# Reading an antibody interface with a DUF5615 protein

The starting design is an antibody Fv, a heavy and a light variable domain, modelled against a DUF5615 domain-containing protein from Halobacteriales. Every structure here is computed, and any effect on binding is a prediction rather than a measurement.

Target sequence, possibly one domain of the protein: MAQLSFLADEHVKRSYIHALRGNGVDVVAVIEGDRTGQKDDVHLQRSSQRNLVVVTNDDDFVRLAQKQSHTGIVFYSEQNHDPSDFVTAIRRIDRFFSPDDMRNHVEWLENWL

Starting design: VH: EVQLVESGGGLIQPGGSLRLSCAASGLTISSSPMSWVRQAPGKGLEWVSVIAPMGTTYYADSVKGRFTISRDNSKNTLYLQMNSLRAEDTAVYYCARTQPPRDSWGQGTLVTVSS VL: DIQMTQSPSSLSASVGDRVTITCQASQDIFFALNWYQQKPGKAPKLLIYDASNLQTGVPSRFSGSGSGTDFTFTISSLQPEDIATYYCQQGESPPITFGQGTRLEIK

Predicted structure:
Amino acid sequence: MAQLSFLADEHVKRSYIHALRGNGVDVVAVIEGDRTGQKDDVHLQRSSQRNLVVVTNDDDFVRLAQKQSHTGIVFYSEQNHDPSDFVTAIRRIDRFFSPDDMRNHVEWLENWL
Amino acid sequence: EVQLVESGGGLIQPGGSLRLSCAASGLTISSSPMSWVRQAPGKGLEWVSVIAPMGTTYYADSVKGRFTISRDNSKNTLYLQMNSLRAEDTAVYYCARTQPPRDSWGQGTLVTVSS
Amino acid sequence: DIQMTQSPSSLSASVGDRVTITCQASQDIFFALNWYQQKPGKAPKLLIYDASNLQTGVPSRFSGSGSGTDFTFTISSLQPEDIATYYCQQGESPPITFGQGTRLEIK
């Protein structure tokens, strides 16, 4: 019944990514290579090509999303969520949002905590 | 303070229809999953239906095709339209926010279906 | 549908006892398991969410553990006000389902 696949941007803590994968969430992590060459619009383009929902704490993504089409964003503002809380919120969003629901939508992680 | 107040319960004959309402204050019903949960006299809790923030609805098999959950966001009110009522639908019906840790329940409204 | 099997269906214990209730899901629900307390004539009250998280305002004698399919709810030292029926509830996927309940009484 998992409906969504996610792209975690480079700012998402490794502990969150590990917890998500350990709890059945389909998440692709941004490759840790060269961090200096990529902008938020590249990440939105990558997520659209793969139909992935971006997970991010960078509010530049939210501002960019207002200007162009995307396949969905889960935004979080608090930096220090427990990994189990982070996973719980993501799984709740996955339960209640279809890919169509997420299209051009920004959902705050904190709404689910 | 969050308050959920159900209304619309009563006595109805089998085959009849009834609409329950749940007026919410202290929360916005479109920002959380909102549920109806029922409890037959002397029995356990049975989830009936949920409406998700974006409007997707889910139903227990026992009520599919007969009950419809809906909401009016301008009135901050949740509804349950119950058609083709049966004796086994007799229960106290609770309105609930189902987004832990944000858990809120109304007082319940009794629906009695009998001839 | 995910079936929740709760055990025991009723339990009698003395004040101060450790009380344990178990709940088994028919398929993996990860940690999406909640515990509710219901007193006669009242709406259910959430005690534990997502297997182990204590709800705000709930006494620390209540706890939960488990993941996957097997979950445990514990009252470390039973108090007279804990007389109630307890329900587990899976929040993993619709249709949302409850266990059949455990009626707890004081000896």

Residues are numbered sequentially along each chain, not by an antibody numbering scheme.

The heavy chain covers a group of aromatic residues. Heavy P33, V50 and A52 lie against target F96, heavy P53 and M54 against target F97, and heavy P33, P53 and Q99 against target W112. Heavy R102 hydrogen-bonds to the target backbone at E110, N111 and L113.

The light chain faces an arginine-rich helical stretch. Light E92 and D50 form salt bridges with target R91 and R92, respectively, while light F30 rests on target R91 and light P94 on target R95.

Each trial alters the template, meaning the best design so far, and is compared with it.

## The light-chain loops and heavy position 99

Light F30 lies against target N23, G24 and R91. What happens with F to L at position 30?

The modelled interaction gets much weaker, and the starting design remains the template. No reliable pose emerges, so the leucine's contacts cannot be described. A flat ring may cover this surface better than a smaller, branched side chain does.

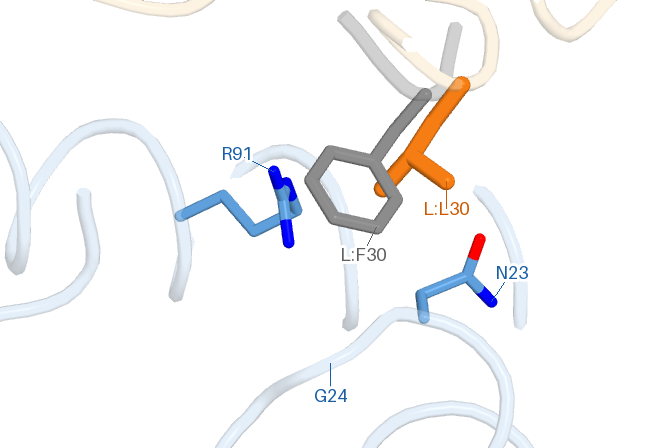
Light F to L at position 30, with the old side chain in gray, the new one in orange and target N23, G24 and R91 in blue. Dashes in these pictures mark polar contacts in a single prediction; a bond that most other predictions lack is treated as absent in the text.

Heavy Q99 hydrogen-bonds to the backbone of target N111 and touches W112. What if heavy Q to L at position 99 accompanies the same light F to L at position 30?

The modelled interaction is about as strong as the template's, and the pair is not kept. Heavy L99 contacts target R92 and W112, and light L30 contacts target N23 and R91. Only the heavy substitution separates this trial from the previous one, so it appears to offset the loss of the ring, perhaps through nonpolar contact with the tryptophan and the arginine's carbon chain.

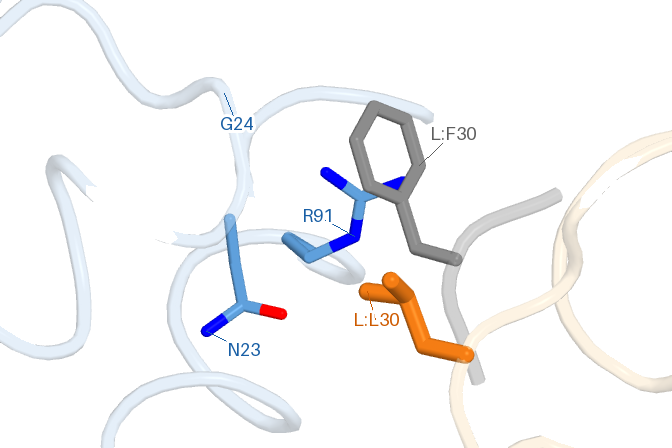
Light F to L at position 30, shown with target N23, G24 and R91.

Light E92 forms a salt bridge with target R91. How does the design respond to E to L at position 92?

Little changes in the strength of the modelled interaction, and the template stays. The antibody takes a different pose, however, in which the backbone of light L92 hydrogen-bonds to target N111. The salt bridge may therefore help decide where the antibody sits, even when another arrangement does about as well.

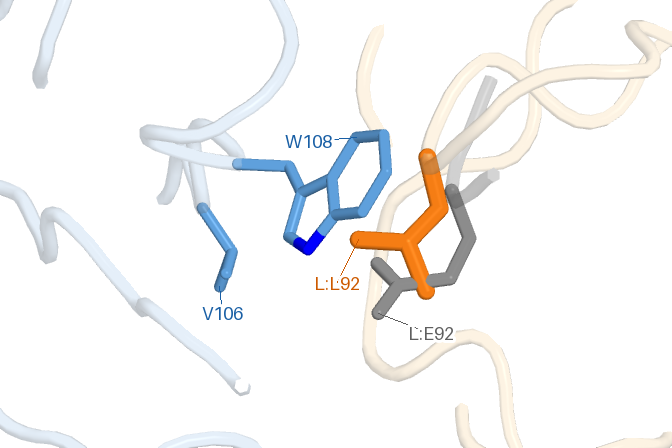
Light E to L at position 92, with the old binder laid onto the new pose and target V106 and W108 drawn.

Light F31 only grazes target N23 and T88. What follows from F to M at position 31?

The modelled interaction gets stronger, and this design becomes the template. Light M31 has just a faint contact with target T88, so the contacts do not explain the gain.

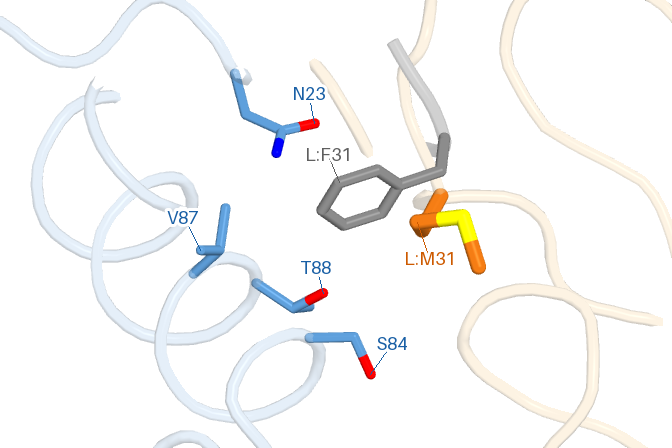
Light F to M at position 31, shown with target N23, S84, V87 and T88.

Heavy Q99 is still the starting residue that meets target N111 and W112, while light A32 has no lasting target contact. What comes of heavy Q to L at position 99 together with light A to S at position 32?

Together they strengthen the modelled interaction, and both enter the template. Heavy L99 gives up the hydrogen bond and lies against target R92 and W112, while light S32 makes no consistent contact. The leucine is a plausible contributor, given its effect alongside light L30, but this trial cannot divide the credit.

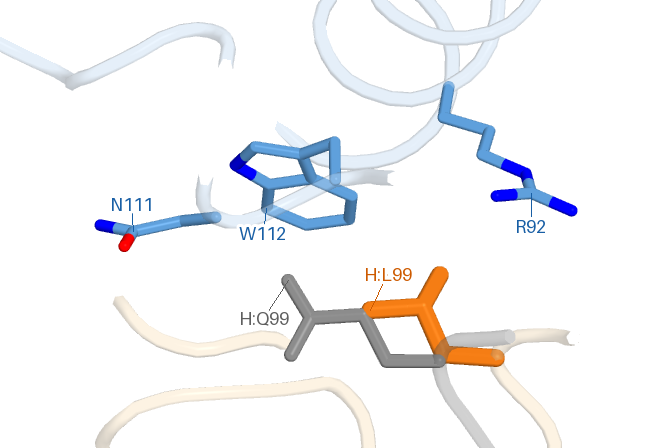
Heavy Q to L at position 99, shown with target R92, N111 and W112.

## The heavy-chain loops and light position 92

Heavy M54 rests on target F97 and D101. Light E92 pairs with target R91 and uses its backbone to hydrogen-bond to target R95. What is the effect of heavy M to E at position 54 with light E to L at position 92?

A far weaker modelled interaction results, and neither substitution is kept. The pose changes, placing heavy E54 against target L113 and light L92 against target W108. A glutamate could be repelled by target D101 in the original pose, just as the light chain loses a salt bridge, but the two effects are not separated here.

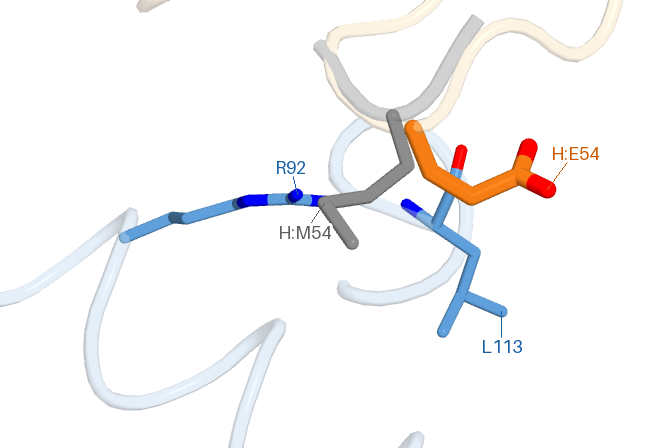
Heavy M to E at position 54, with the old binder laid onto the new pose and target R92 and L113 drawn.

Heavy L99 sits against target R92 and W112. What does L to F at position 99 do?

It weakens the modelled interaction, so leucine stays. The ring keeps both partners and adds target F96, and light D28 gains a salt bridge with target R91. These added contacts do not account for the decline. One possibility is that the bulkier side chain fits only at some cost to the loop's shape.

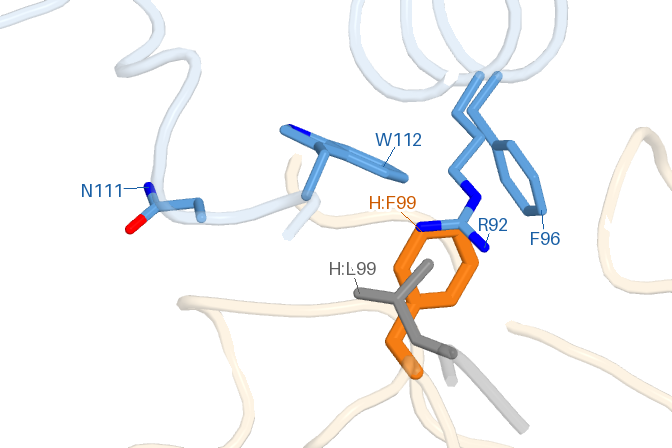
Heavy L to F at position 99, shown with target R92, F96, N111 and W112.

Nearby, heavy P101 touches target L113. How does P to L at position 101 fare?

The modelled interaction gets weaker, and the template keeps its proline. Heavy L101 still touches target L113, but heavy P100 now lies against target R92 while heavy L99 loses that contact. Proline restricts the backbone, so replacing it may let the loop settle less favorably.

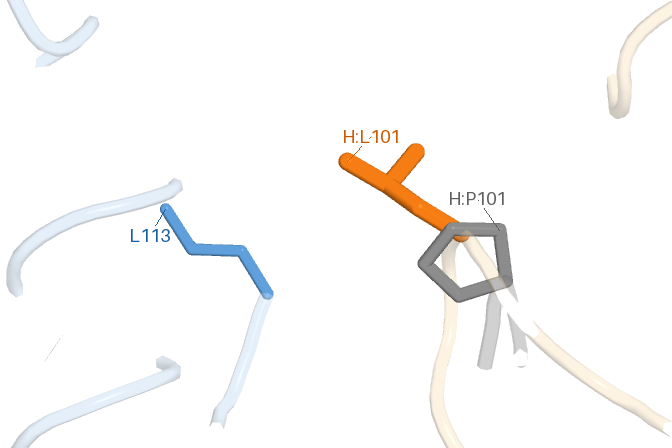
Heavy P to L at position 101, shown with target L113.

## Light CDR3 and the edges of the interface

Light P95 has no consistent contact with the target. What happens with P to R at position 95?

The modelled interaction grows stronger, and the arginine joins the template. Light R95 makes no lasting target contact either, which leaves the gain unexplained. An indirect effect on the shape of light CDR3 is possible.

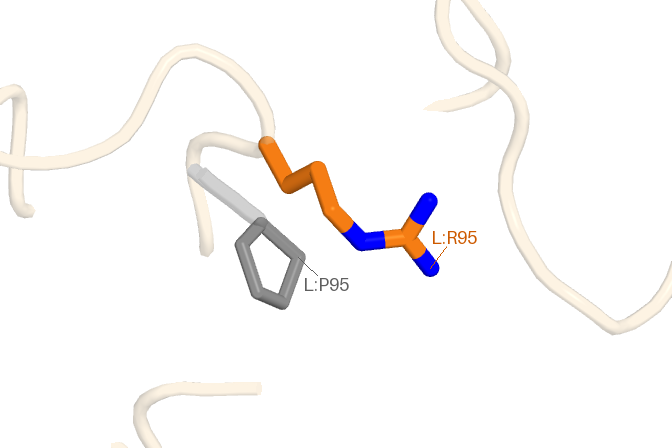
Light P to R at position 95, with no target residue close enough to be drawn.

In this template, light G91 also lacks a regular partner on the target. What about G to D at position 91?

The modelled interaction holds about level, and glycine is retained. Light D91 hydrogen-bonds to target R95 through its backbone, as glycine did in the starting design. The acidic side chain finds no salt bridge, which may be why it adds nothing evident.

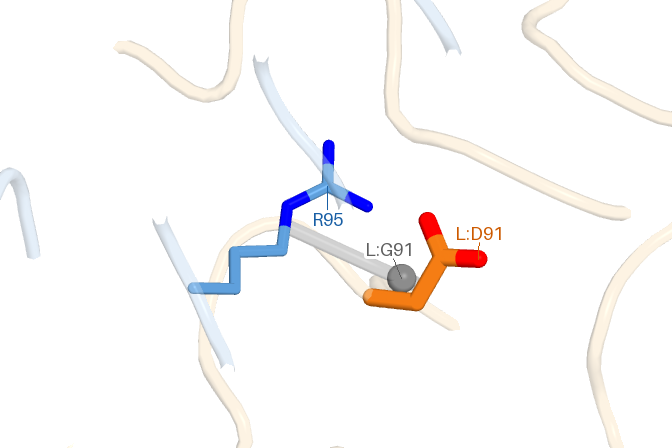
Light G to D at position 91, shown with target R95.

Heavy M54 contacts target F97 and D101, while light M31 now has no persistent contact. What results from heavy M to K at position 54 with light M to Y at position 31?

There is no clear change in the modelled interaction, and the template stands. Heavy K54 keeps both partners and also reaches target H105, while light Y31 brushes target N23. From this pair alone, the substitutions could each be neutral or could cancel out.

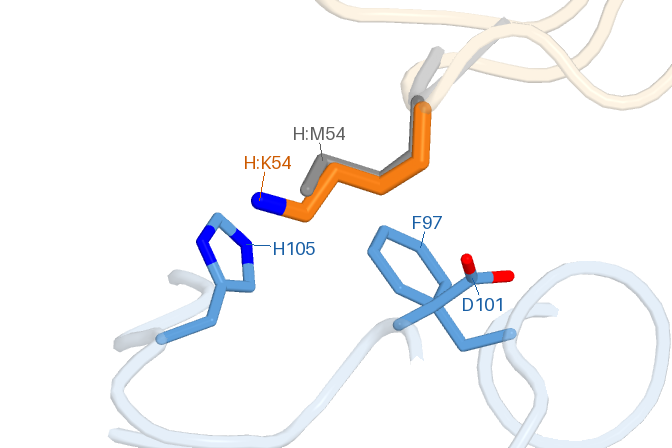
Heavy M to K at position 54, shown with target F97, D101 and H105.

With light M31 still making no regular contact, what does M to Y at position 31 do by itself?

Again the modelled interaction is essentially unchanged, so methionine stays. The tyrosine only skims target N23, probably too lightly to matter.

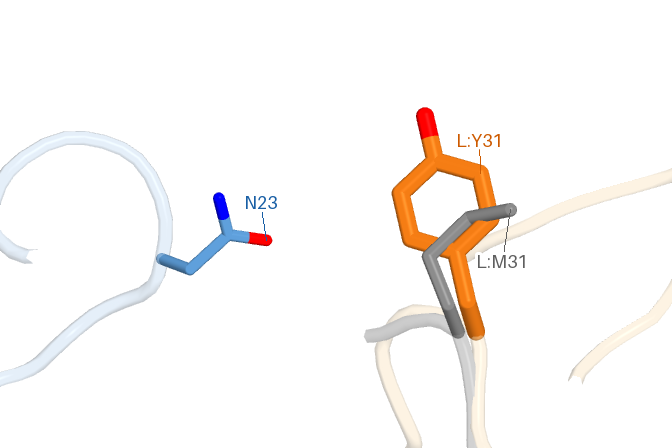
Light M to Y at position 31, shown with target N23.

## Around the target's aromatic patch

Heavy V50 now makes only glancing contact with target F96. What follows from V to P at position 50?

The modelled interaction becomes much weaker, and the substitution is dropped. Heavy P50 has no lasting target contact, but losing so faint a touch seems too little to explain the result. Valine suits the strand leading into heavy CDR2, whereas proline lacks a backbone hydrogen-bond donor and may distort the loop's support.

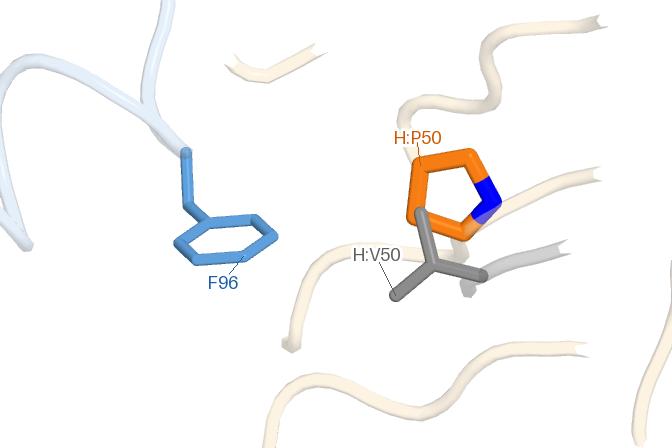
Heavy V to P at position 50, shown with target F96.

Heavy P53 lies against target F97 and W112. Light E92 now forms salt bridges with target R91 and R95, along with its backbone hydrogen bond to the latter. How does heavy P to T at position 53 combine with light E to V at position 92?

The pair greatly weakens the modelled interaction and is not kept. In the altered pose, heavy T53 has no consistent contact and light V92 only grazes target N111. Lost aromatic packing and lost charge pairing could both contribute. Every trial replacing light E92 has changed the pose, which suggests that it helps orient the antibody.

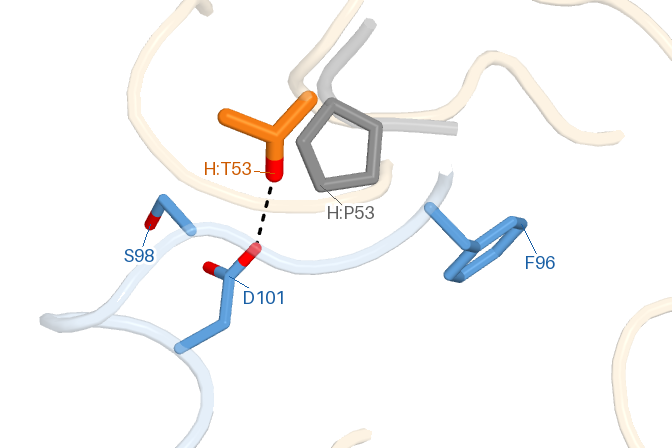
Heavy P to T at position 53, with the old binder laid onto the new pose and target F96, S98 and D101 drawn.

Heavy M54 still rests on target F97 and D101. What does M to K at position 54 do alone?

The modelled interaction stays much the same, and the template is unchanged. Lysine again contacts target F97, D101 and H105. Its long carbon chain can probably stand in for methionine, and its positive charge should be tolerated near the aspartate, though no salt bridge appears.

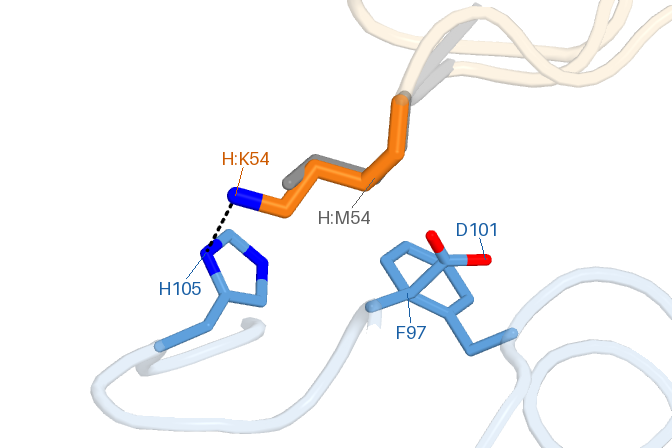
Heavy M to K at position 54, shown with target F97, D101 and H105.

Heavy L99 contacts target R92 and W112. What is the effect of L to Y at position 99?

The modelled interaction gets weaker, and leucine is retained. Tyrosine trades both partners for target F96, while heavy P101 gains contact with target L113. Since phenylalanine also did worse while keeping those partners, the site seems to suit a compact aliphatic side chain better than a ring.

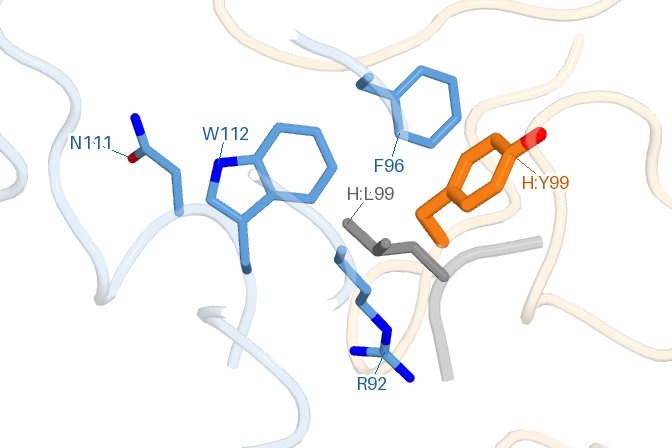
Heavy L to Y at position 99, shown with target R92, F96, N111 and W112.

## The whole interface

The best design carries heavy Q to L at position 99 and, in the light chain, F to M at position 31, A to S at position 32 and P to R at position 95. Its modelled interaction is much stronger than the starting design's, and its interface is predicted with confidence.

Final design: VH: EVQLVESGGGLIQPGGSLRLSCAASGLTISSSPMSWVRQAPGKGLEWVSVIAPMGTTYYADSVKGRFTISRDNSKNTLYLQMNSLRAEDTAVYYCARTLPPRDSWGQGTLVTVSS VL: DIQMTQSPSSLSASVGDRVTITCQASQDIFMSLNWYQQKPGKAPKLLIYDASNLQTGVPSRFSGSGSGTDFTFTISSLQPEDIATYYCQQGESPRITFGQGTRLEIK

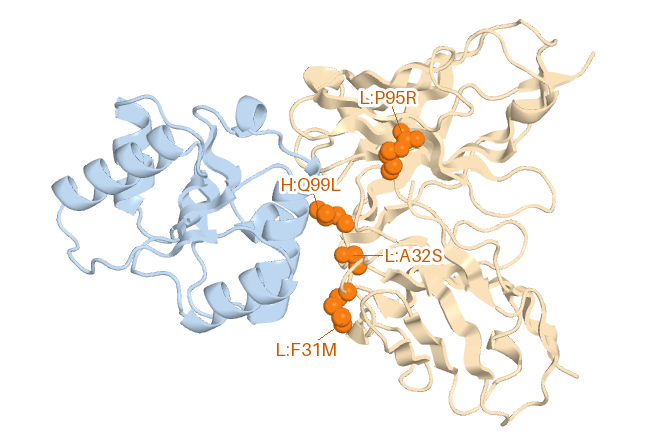
The final complex, with the target in pale blue, the binder in pale orange and the side chains that differ from the start as orange spheres.

The predictions favor nonpolar cover for target F96, F97 and W112, supplied by heavy P33, A52, P53, M54 and L99, with light P94 against target R95 and F96. Heavy position 99 suits leucine, and heavy position 54 accepts the long chain of either methionine or lysine. The backbone of heavy P100 hydrogen-bonds to target R92, and heavy R102 to the target backbone at E110 and L113.

On the arginine-rich side, the predictions favor an aromatic ring at light position 30, against target N23 and R91. Glutamate at light position 92 pairs with target R91 and R95 and appears to hold the pose. Light M31 and R95 help without lasting target contacts, although tyrosine does about as well at light position 31, and light S32 is never tested alone.

The predictions argue against aromatic rings at heavy position 99, proline at heavy position 50 and leucine in place of heavy P101. Glutamate at heavy position 54 and threonine at heavy position 53 also call for caution, though each is tested only alongside the loss of light E92.